The starting design was a 92-residue minibinder that laid its first strand along the N-terminal stretch of a cupin type-1 domain-containing protein from Pseudomonadota. All structures and outcomes here were predicted rather than measured, and real binding may differ.

Target: MYNDSKHGFDVAQTEYEAFMLEPHDWVPNNRKLPVVIYRRALMPASGDLAAAFEILFERNAWPPQWRDGIFDYHHFHATAHEILGVTDGSAQVIVGGPGGRVVTLCAGDALLLPAGTGHCLQSFARHFQVVAGYPEGQQWDIRREALTPDELASMEALPFPSLDPIDGKHGPLVEHWLHAA

Starting design: SMSLRELIREAVEEYIRDKSEDLQDLIREVVEEFIDEIVDVINDLRRRLRGSDATAKGNIVRLTFTDSNGRRRSFRARLYVYSDGEVRIVVE

A model of the two together, with the target as the first chain:
């Protein structure tokens, strides 16, 4: 036994990583804001993951809008930032446009996509469902072509909440989006 | 540049600045007891970052203690490591 005193130490199960993407042909990606992957953002055994993600996203100012899969063609959203919580199953998702990074997502994981980030479902095991949330007031589009300079400028000026969709006021968004800006 | 232990202590000092002297002492004691474990978590994040395409990785550790009134207290340290070698620590 390490110690049975009044002191304790433990490591959280949730882990995250961030990565930057460069523009890739017609997919702009986001030159200022990284993609963030949250591993085990919620524990799969805790019951209704979809409802749990929806409560969490709403509380953190990323109101959830729908439950569905990820499209199996490359696309991005120029008018909204996006948080996806994986509610069921597992999948491989290509992030960054054709030939981009393959990310494996499992139930309980989450994916934070800044506006402009290419994404495409590559494969899934048996089932795959996500809950999607967007910052209050943002209306998402579906783009499959290069942006005009004006569209790109508007995308790069999109605001975002000061709350991380998973961890709130102290989460990775605060570290990687707010402090980097 | 600061060592990892110096960075941890600096972040702790910022967190405890507005707390009572007794609470400051207790928190420092808990941090020193587990400082090697915190360093190990940071170094594990560094190793795993080198094996990936990520620009940053992070995790959270939680420390618990009993204050002078017998009340259980806890606080967290958010640990961020970057591909350029930077380490950032936020205690809350």
């Amino acid at each position: 036994m390490y110690n049975d005193s009044k002191h304790g130490f433990d490591v959280a199960q949730t882990e995250y990583e961030a990565f930057m993407l460069e523009p890739h042909d017609w997919v702009p990606n986001n030159r200022k804001l990284p993609v963030v992957i949250y591993r085990r953002a919620l524990m799969p055994a805790s019951g209704d993951l979809a409802a749990a993600f929806e409560i969490l996203f709403e509380r953190n100012a990323w109101p959830p809008q729908w439950r569905d899969g990820i499209f199996d063609y490359h696309h991005f959203h120029a008018t909204a930032h996006e948080i996806l919580g994986v509610t069921d199953g597992s999948a491989q998702v290509i992030v960054g446009g054709p030939g981009g990074r393959v990310v494996t997502l499992c139930a309980g994981d989450a994916l934070l996509l800044p506006a402009g980030t290419g994404h495409c479902l590559q494969s899934f095991a048996r089932h795959f469902q996500v809950v999607a949330g967007y910052p209050e007031g943002q209306q998402w589009d579906i783009r499959r072509e290069a942006l005009t300079p004006d569209e790109l400028a508007s995308m790069e000026a999109l605001p975002f909440p000061s709350l991380d969709p998973i961890d709130g006021k102290h989460g990775p968004l605060v570290e990687h989006w707010l402090h980097a800006a | 540049s600061m060592s990892l232990r110096e960075l941890i202590r600096e972040a702790v000092e910022e967190y405890i600045r507005d707390k009572s002297e007794d609470l400051q002492d207790l928190i420092r004691e808990v941090v020193e007891e587990f400082i090697d474990e915190i360093v190990d978590v940071i170094n594990d994040l560094r190793r795993r970052l080198r094996g990936s395409d990520a620009t940053a990785k992070g995790n959270i550790v939680r420390l618990t203690f009993t204050d002078s009134n017998g009340r259980r207290r806890s606080f967290r340290a958010r640990l961020y490591v970057y591909s350029d070698g930077e380490v950032r620590i936020v205690v809350e």

Binder strand 1 made backbone hydrogen bonds with target Gly8, Asp10, Ala12, Tyr16 and Ala18. Helix 2 covered target His7 and Phe9, while strands 2 and 3 reached the target's C-terminal region, from Asp167 to His176. Each mutant was made from and compared with the reference, the best design up to that point.

## G58Y

The edit put tyrosine at binder Gly58, in strand 1, whose backbone paired with target Tyr16. The mutant ranked far worse. Tyr58 kept that pairing, lay against target Tyr16 and Pro172, and hydrogen-bonded to Asp167, but binder Ala54 lost target Glu17. Despite the added contacts, fitting a side chain here may have strained the strand.

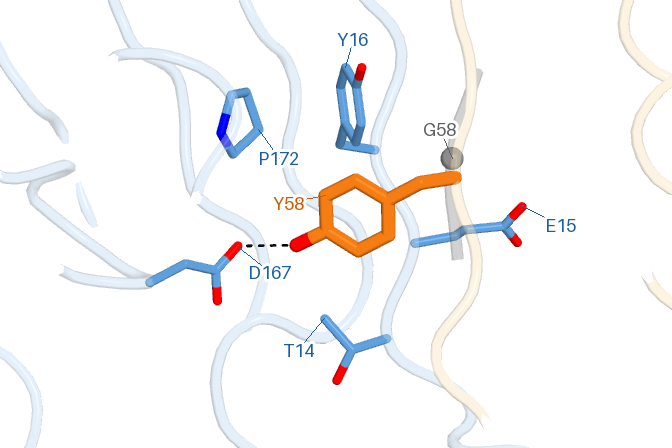
G58Y, with the old side chain gray, the new one orange, and target residues including Tyr16, Asp167 and Pro172 blue. Dashes in these pictures mark polar contacts in a single prediction; the discussion ignores those that don't recur across predictions.

## A56L

Binder Ala56, paired through its backbone with target Ala18, became leucine. The modelled interface deteriorated sharply. The binder could no longer be placed reliably, so a poor fit of leucine beside the paired strands is only a guess.

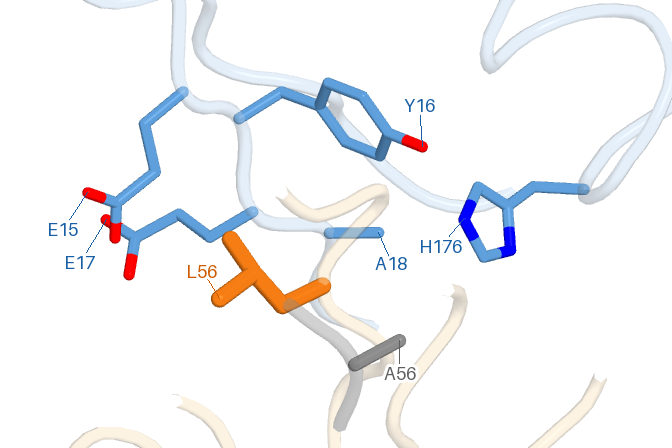
A56L laid onto the earlier design's pose, near target Tyr16, Ala18 and His176.

## E33D

In helix 2, binder Glu33 leaned on and hydrogen-bonded to target His7. Shortening it to aspartate left the ranking about level, and the edit was not kept. Asp33 lost the packing but retained the hydrogen bond, which apparently sufficed.

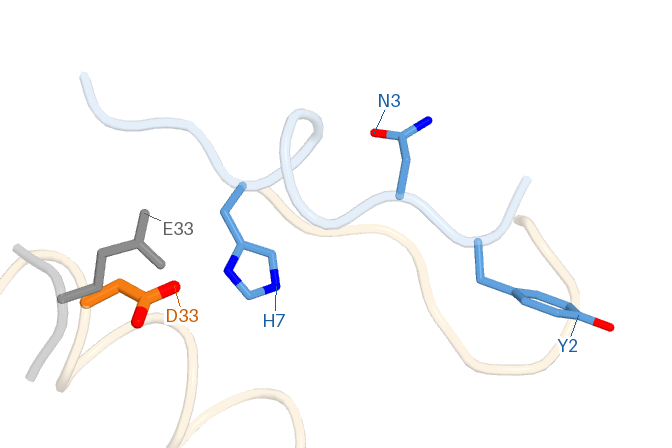
E33D beside target Tyr2, Asn3 and His7.

## F34V

Valine replaced binder Phe34, whose ring extended from helix 2 over target His7, Gly8 and Phe9. This mutant ranked worse. Val34 reached only Phe9; binder Glu29 also lost target His7, and binder Arg72 its hydrogen bond to target Lys6. The broad ring probably seated this stretch in a way that valine could not.

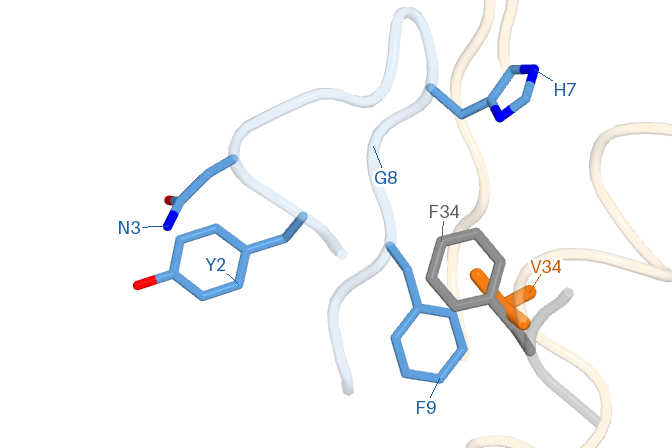
F34V with target His7, Gly8 and Phe9.

## R78W

Binder Arg78, in strand 2, formed a salt bridge with target Asp167 and met His170 through packing and a hydrogen bond to its backbone. With tryptophan there, the modelled interface improved, and this mutant became the reference. Trp78 rested against target Tyr16, Asp167, His170 and Gly171. A flat ring bridging the target's strand and C-terminal loop seems to have outweighed the lost polar contacts, which included binder Tyr80's bond to the His170 backbone.

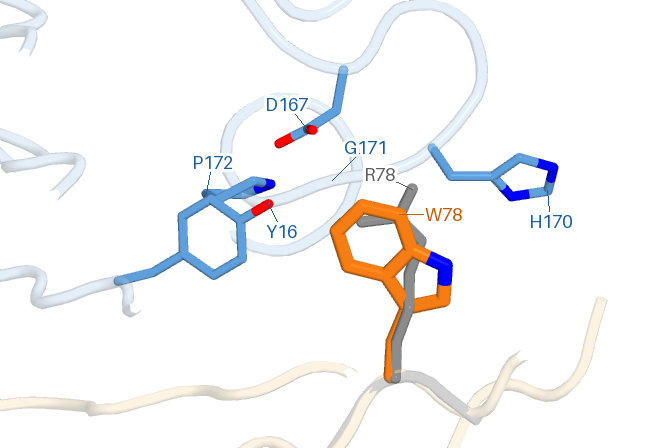
R78W among target Tyr16, Asp167, His170 and Gly171.

## Y80K

Further along strand 2, binder Tyr80, which lay against target Glu175, was changed to lysine. The result ranked far below the new reference. Lys80 still touched Glu175 and even formed a salt bridge with it. A flexible, charged chain was presumably a poor substitute for the ring's rigid surface, though the contacts alone do not explain the drop.

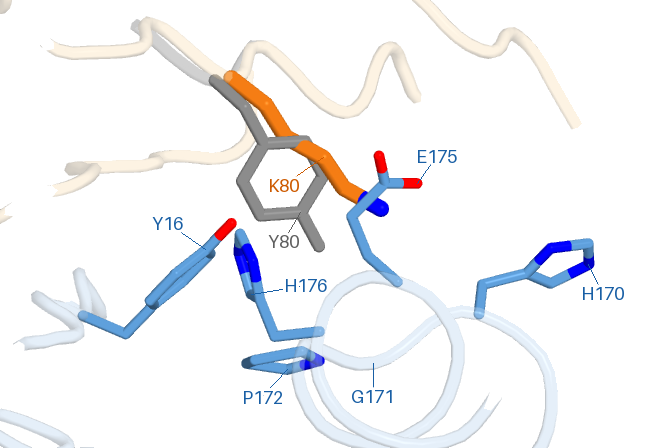
Y80K with target Tyr16, Pro172, Glu175 and His176.

## A56W

This edit gave tryptophan to binder position 56, where alanine made only its backbone bond to target Ala18. The ranking hardly moved, and alanine stayed. Trp56 preserved the bond and touched target Tyr16, Ala18, Val36, Pro172 and His176. Binder Tyr80 gained target His176, but binder Tyr82 lost its hold on target Glu175, so gains and losses may have cancelled. Size alone was evidently not leucine's problem.

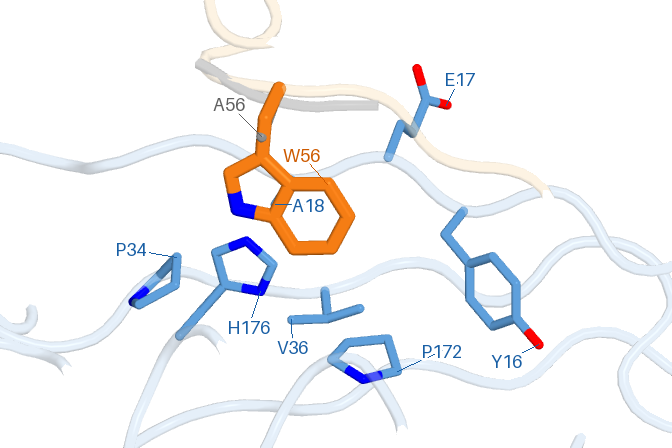
A56W among target Tyr16, Ala18, Val36, Pro172 and His176.

## A56V

The same binder alanine, opposite target Ala18, was then exchanged for valine. Here the modelled interface deteriorated greatly. Val56 kept the backbone bond and contacted target Ala18 and His176, while binder Tyr82 and Arg88 stopped packing against target Glu175. Valine may have disturbed that neighbouring patch without tryptophan's extensive compensation.

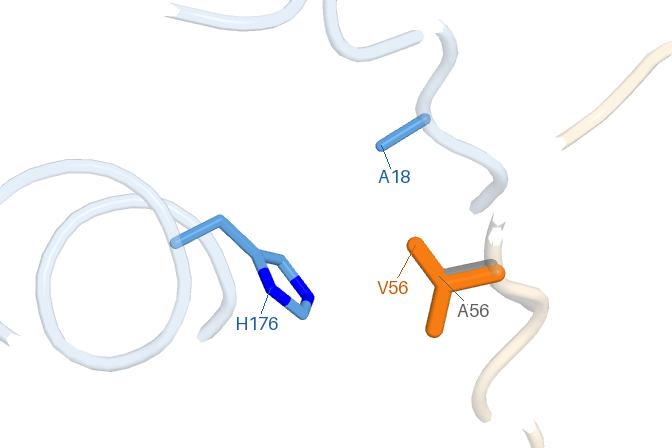
A56V beside target Ala18 and His176.

## A56P

Proline took the place of binder Ala56, within the backbone pairing to target Ala18. The mutant ranked much worse. Pro56 had no consistent contact with the target, binder Lys57 lost its salt bridge to target Glu17, and binder Gly58 came unpaired from target Tyr16. Proline lacks an amide hydrogen and constrains the backbone, which likely undid this end of the pairing.

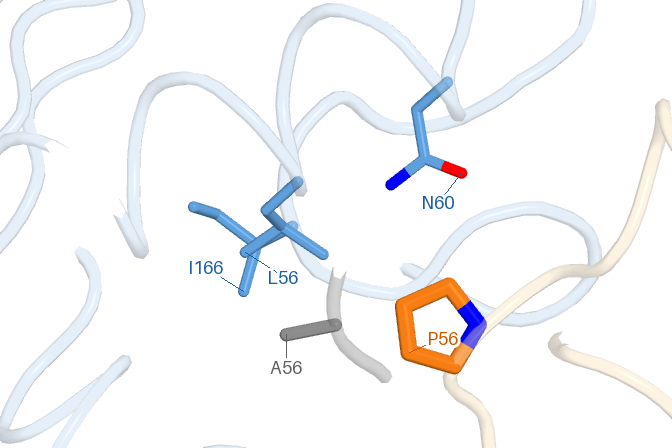
A56P, with the old binder laid onto the new pose and target Leu56, Asn60 and Ile166 drawn.

## R72V

Binder Arg72, reaching from strand 2 to hydrogen-bond with the backbone of target Lys6, became valine. The modelled interface deteriorated. Val72 touched Lys6 but could not supply that bond. Although some packing appeared elsewhere, binder Glu29 and Val30 lost target His7, and binder Trp78 lost target Asp167. The long arginine may have helped hold the target's N-terminal loop against helix 2.

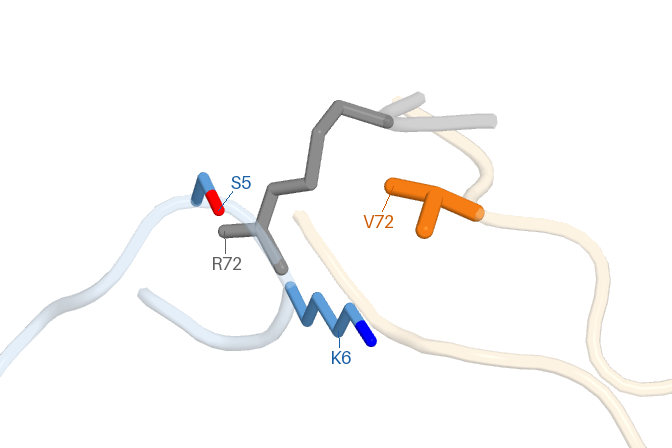
R72V next to target Ser5 and Lys6.

## T55L

At the start of strand 1, binder Thr55 hydrogen-bonded to the backbone of target Ala18 and touched Phe19 and Met20. A leucine there ranked about the same and was not retained. Leu55 kept the backbone pairing and lay against target Met20 and Pro34, so nonpolar contact perhaps offset the missing hydroxyl.

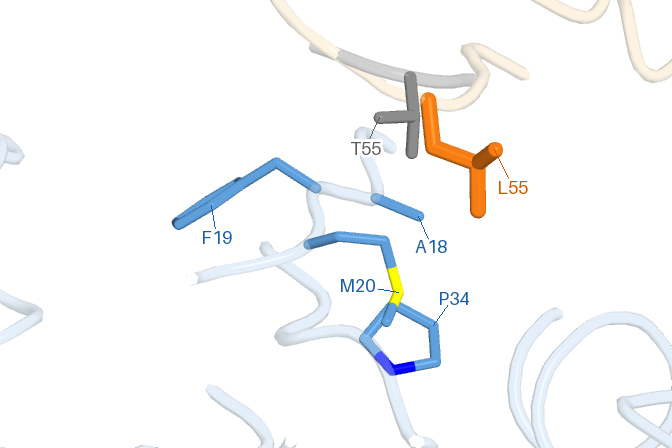
T55L with target Ala18, Phe19, Met20 and Pro34.

## I60V

Binder Ile60, in strand 1, paired with target Ala12 and rested on Tyr16. Trimming it to valine made no appreciable difference, and the reference stood. Val60 made the same contacts, suggesting that the extra methyl group contributed little.

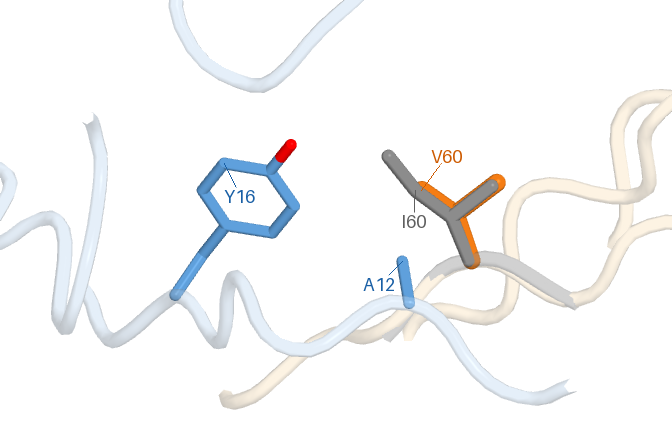
I60V beside target Ala12 and Tyr16.

## D53R

The edit reversed the charge of binder Asp53, a loop residue that only grazed target Phe19 and Arg101. The modelled interface was essentially unchanged, and aspartate remained. Arg53 merely brushed Arg101, probably too loosely for its charge to matter.

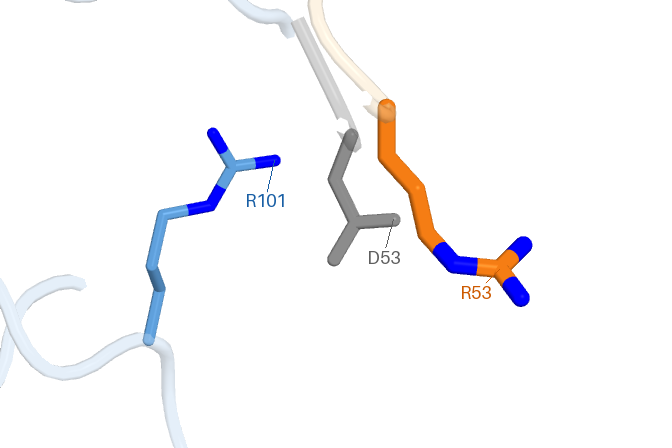
D53R near target Arg101.

## G58L

Leucine was substituted for binder Gly58, the backbone partner of target Tyr16. It ranked far worse than the reference. No dependable arrangement of the complex emerged, leaving no contacts to interpret. Together with the tyrosine mutant, this suggests that bulk is poorly accommodated here.

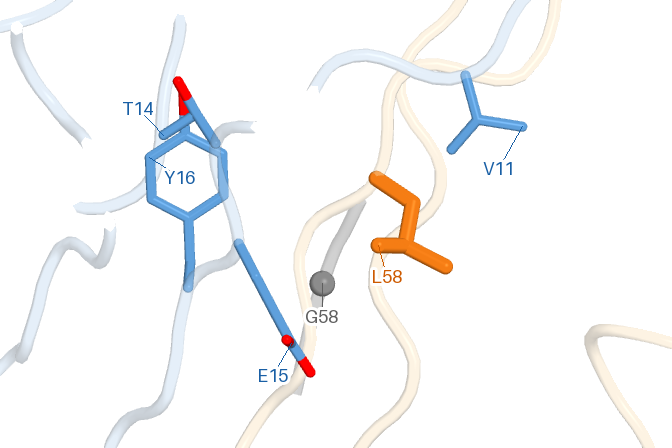
G58L laid onto the earlier design's pose, near target Val11, Thr14, Glu15 and Tyr16.

## N59R

Binder Asn59, in strand 1, hydrogen-bonded to the backbone of target Thr14. Its replacement by arginine ranked better and became the reference. Arg59 lay along target Val11 and Glu15, bonded to the Ala12 backbone and formed a salt bridge with Glu15; binder Tyr80 also gained target Pro172. Arginine likely suited the site because its long stem could pack while its charged tip reached polar partners.

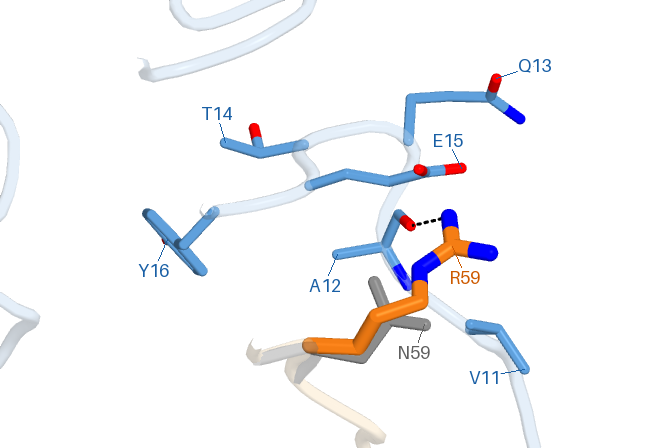
N59R among target Val11, Ala12, Thr14 and Glu15.

## The final design

The best design carried R78W and N59R. It ranked far better than the start, and its interface was predicted with confidence.

Final design: SMSLRELIREAVEEYIRDKSEDLQDLIREVVEEFIDEIVDVINDLRRRLRGSDATAKGRIVRLTFTDSNGRRRSFRAWLYVYSDGEVRIVVE

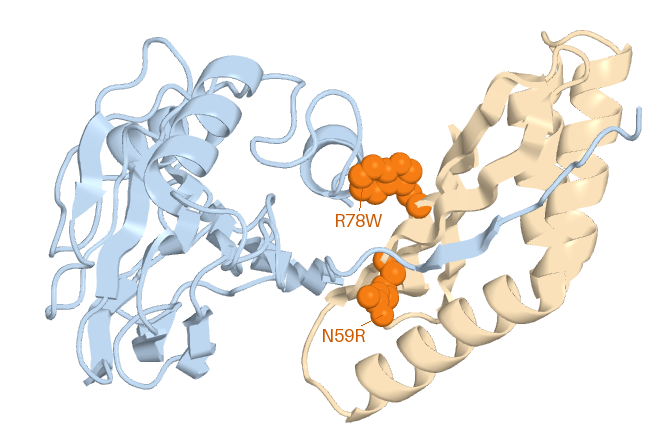
The final complex, with the target pale blue, the binder pale orange, and the R78W and N59R side chains as orange spheres.

## What this target wants

The predictions favored a binder strand paired with the target between Gly8 and Ala18. Along that binder strand they preferred glycine at 58 and arginine at 59, facing target Glu15, with alanine sufficient at 56. Around it they favored aromatic side chains: binder Phe34 over target His7 to Phe9, Trp78 between target Tyr16 and the His170 loop, and Tyr80 against target Glu175. A long hydrogen-bond donor at binder 72, reaching target Lys6, was also preferred.

The edits tried at binder 33, 53, 55 and 60 were tolerated without gain, as was tryptophan at 56. The predictions argued against bulk at 58; leucine, valine or proline at 56; valine at 34 or 72; and lysine at 80. Added contacts were no guarantee of a better rank, particularly when neighbouring ones were lost.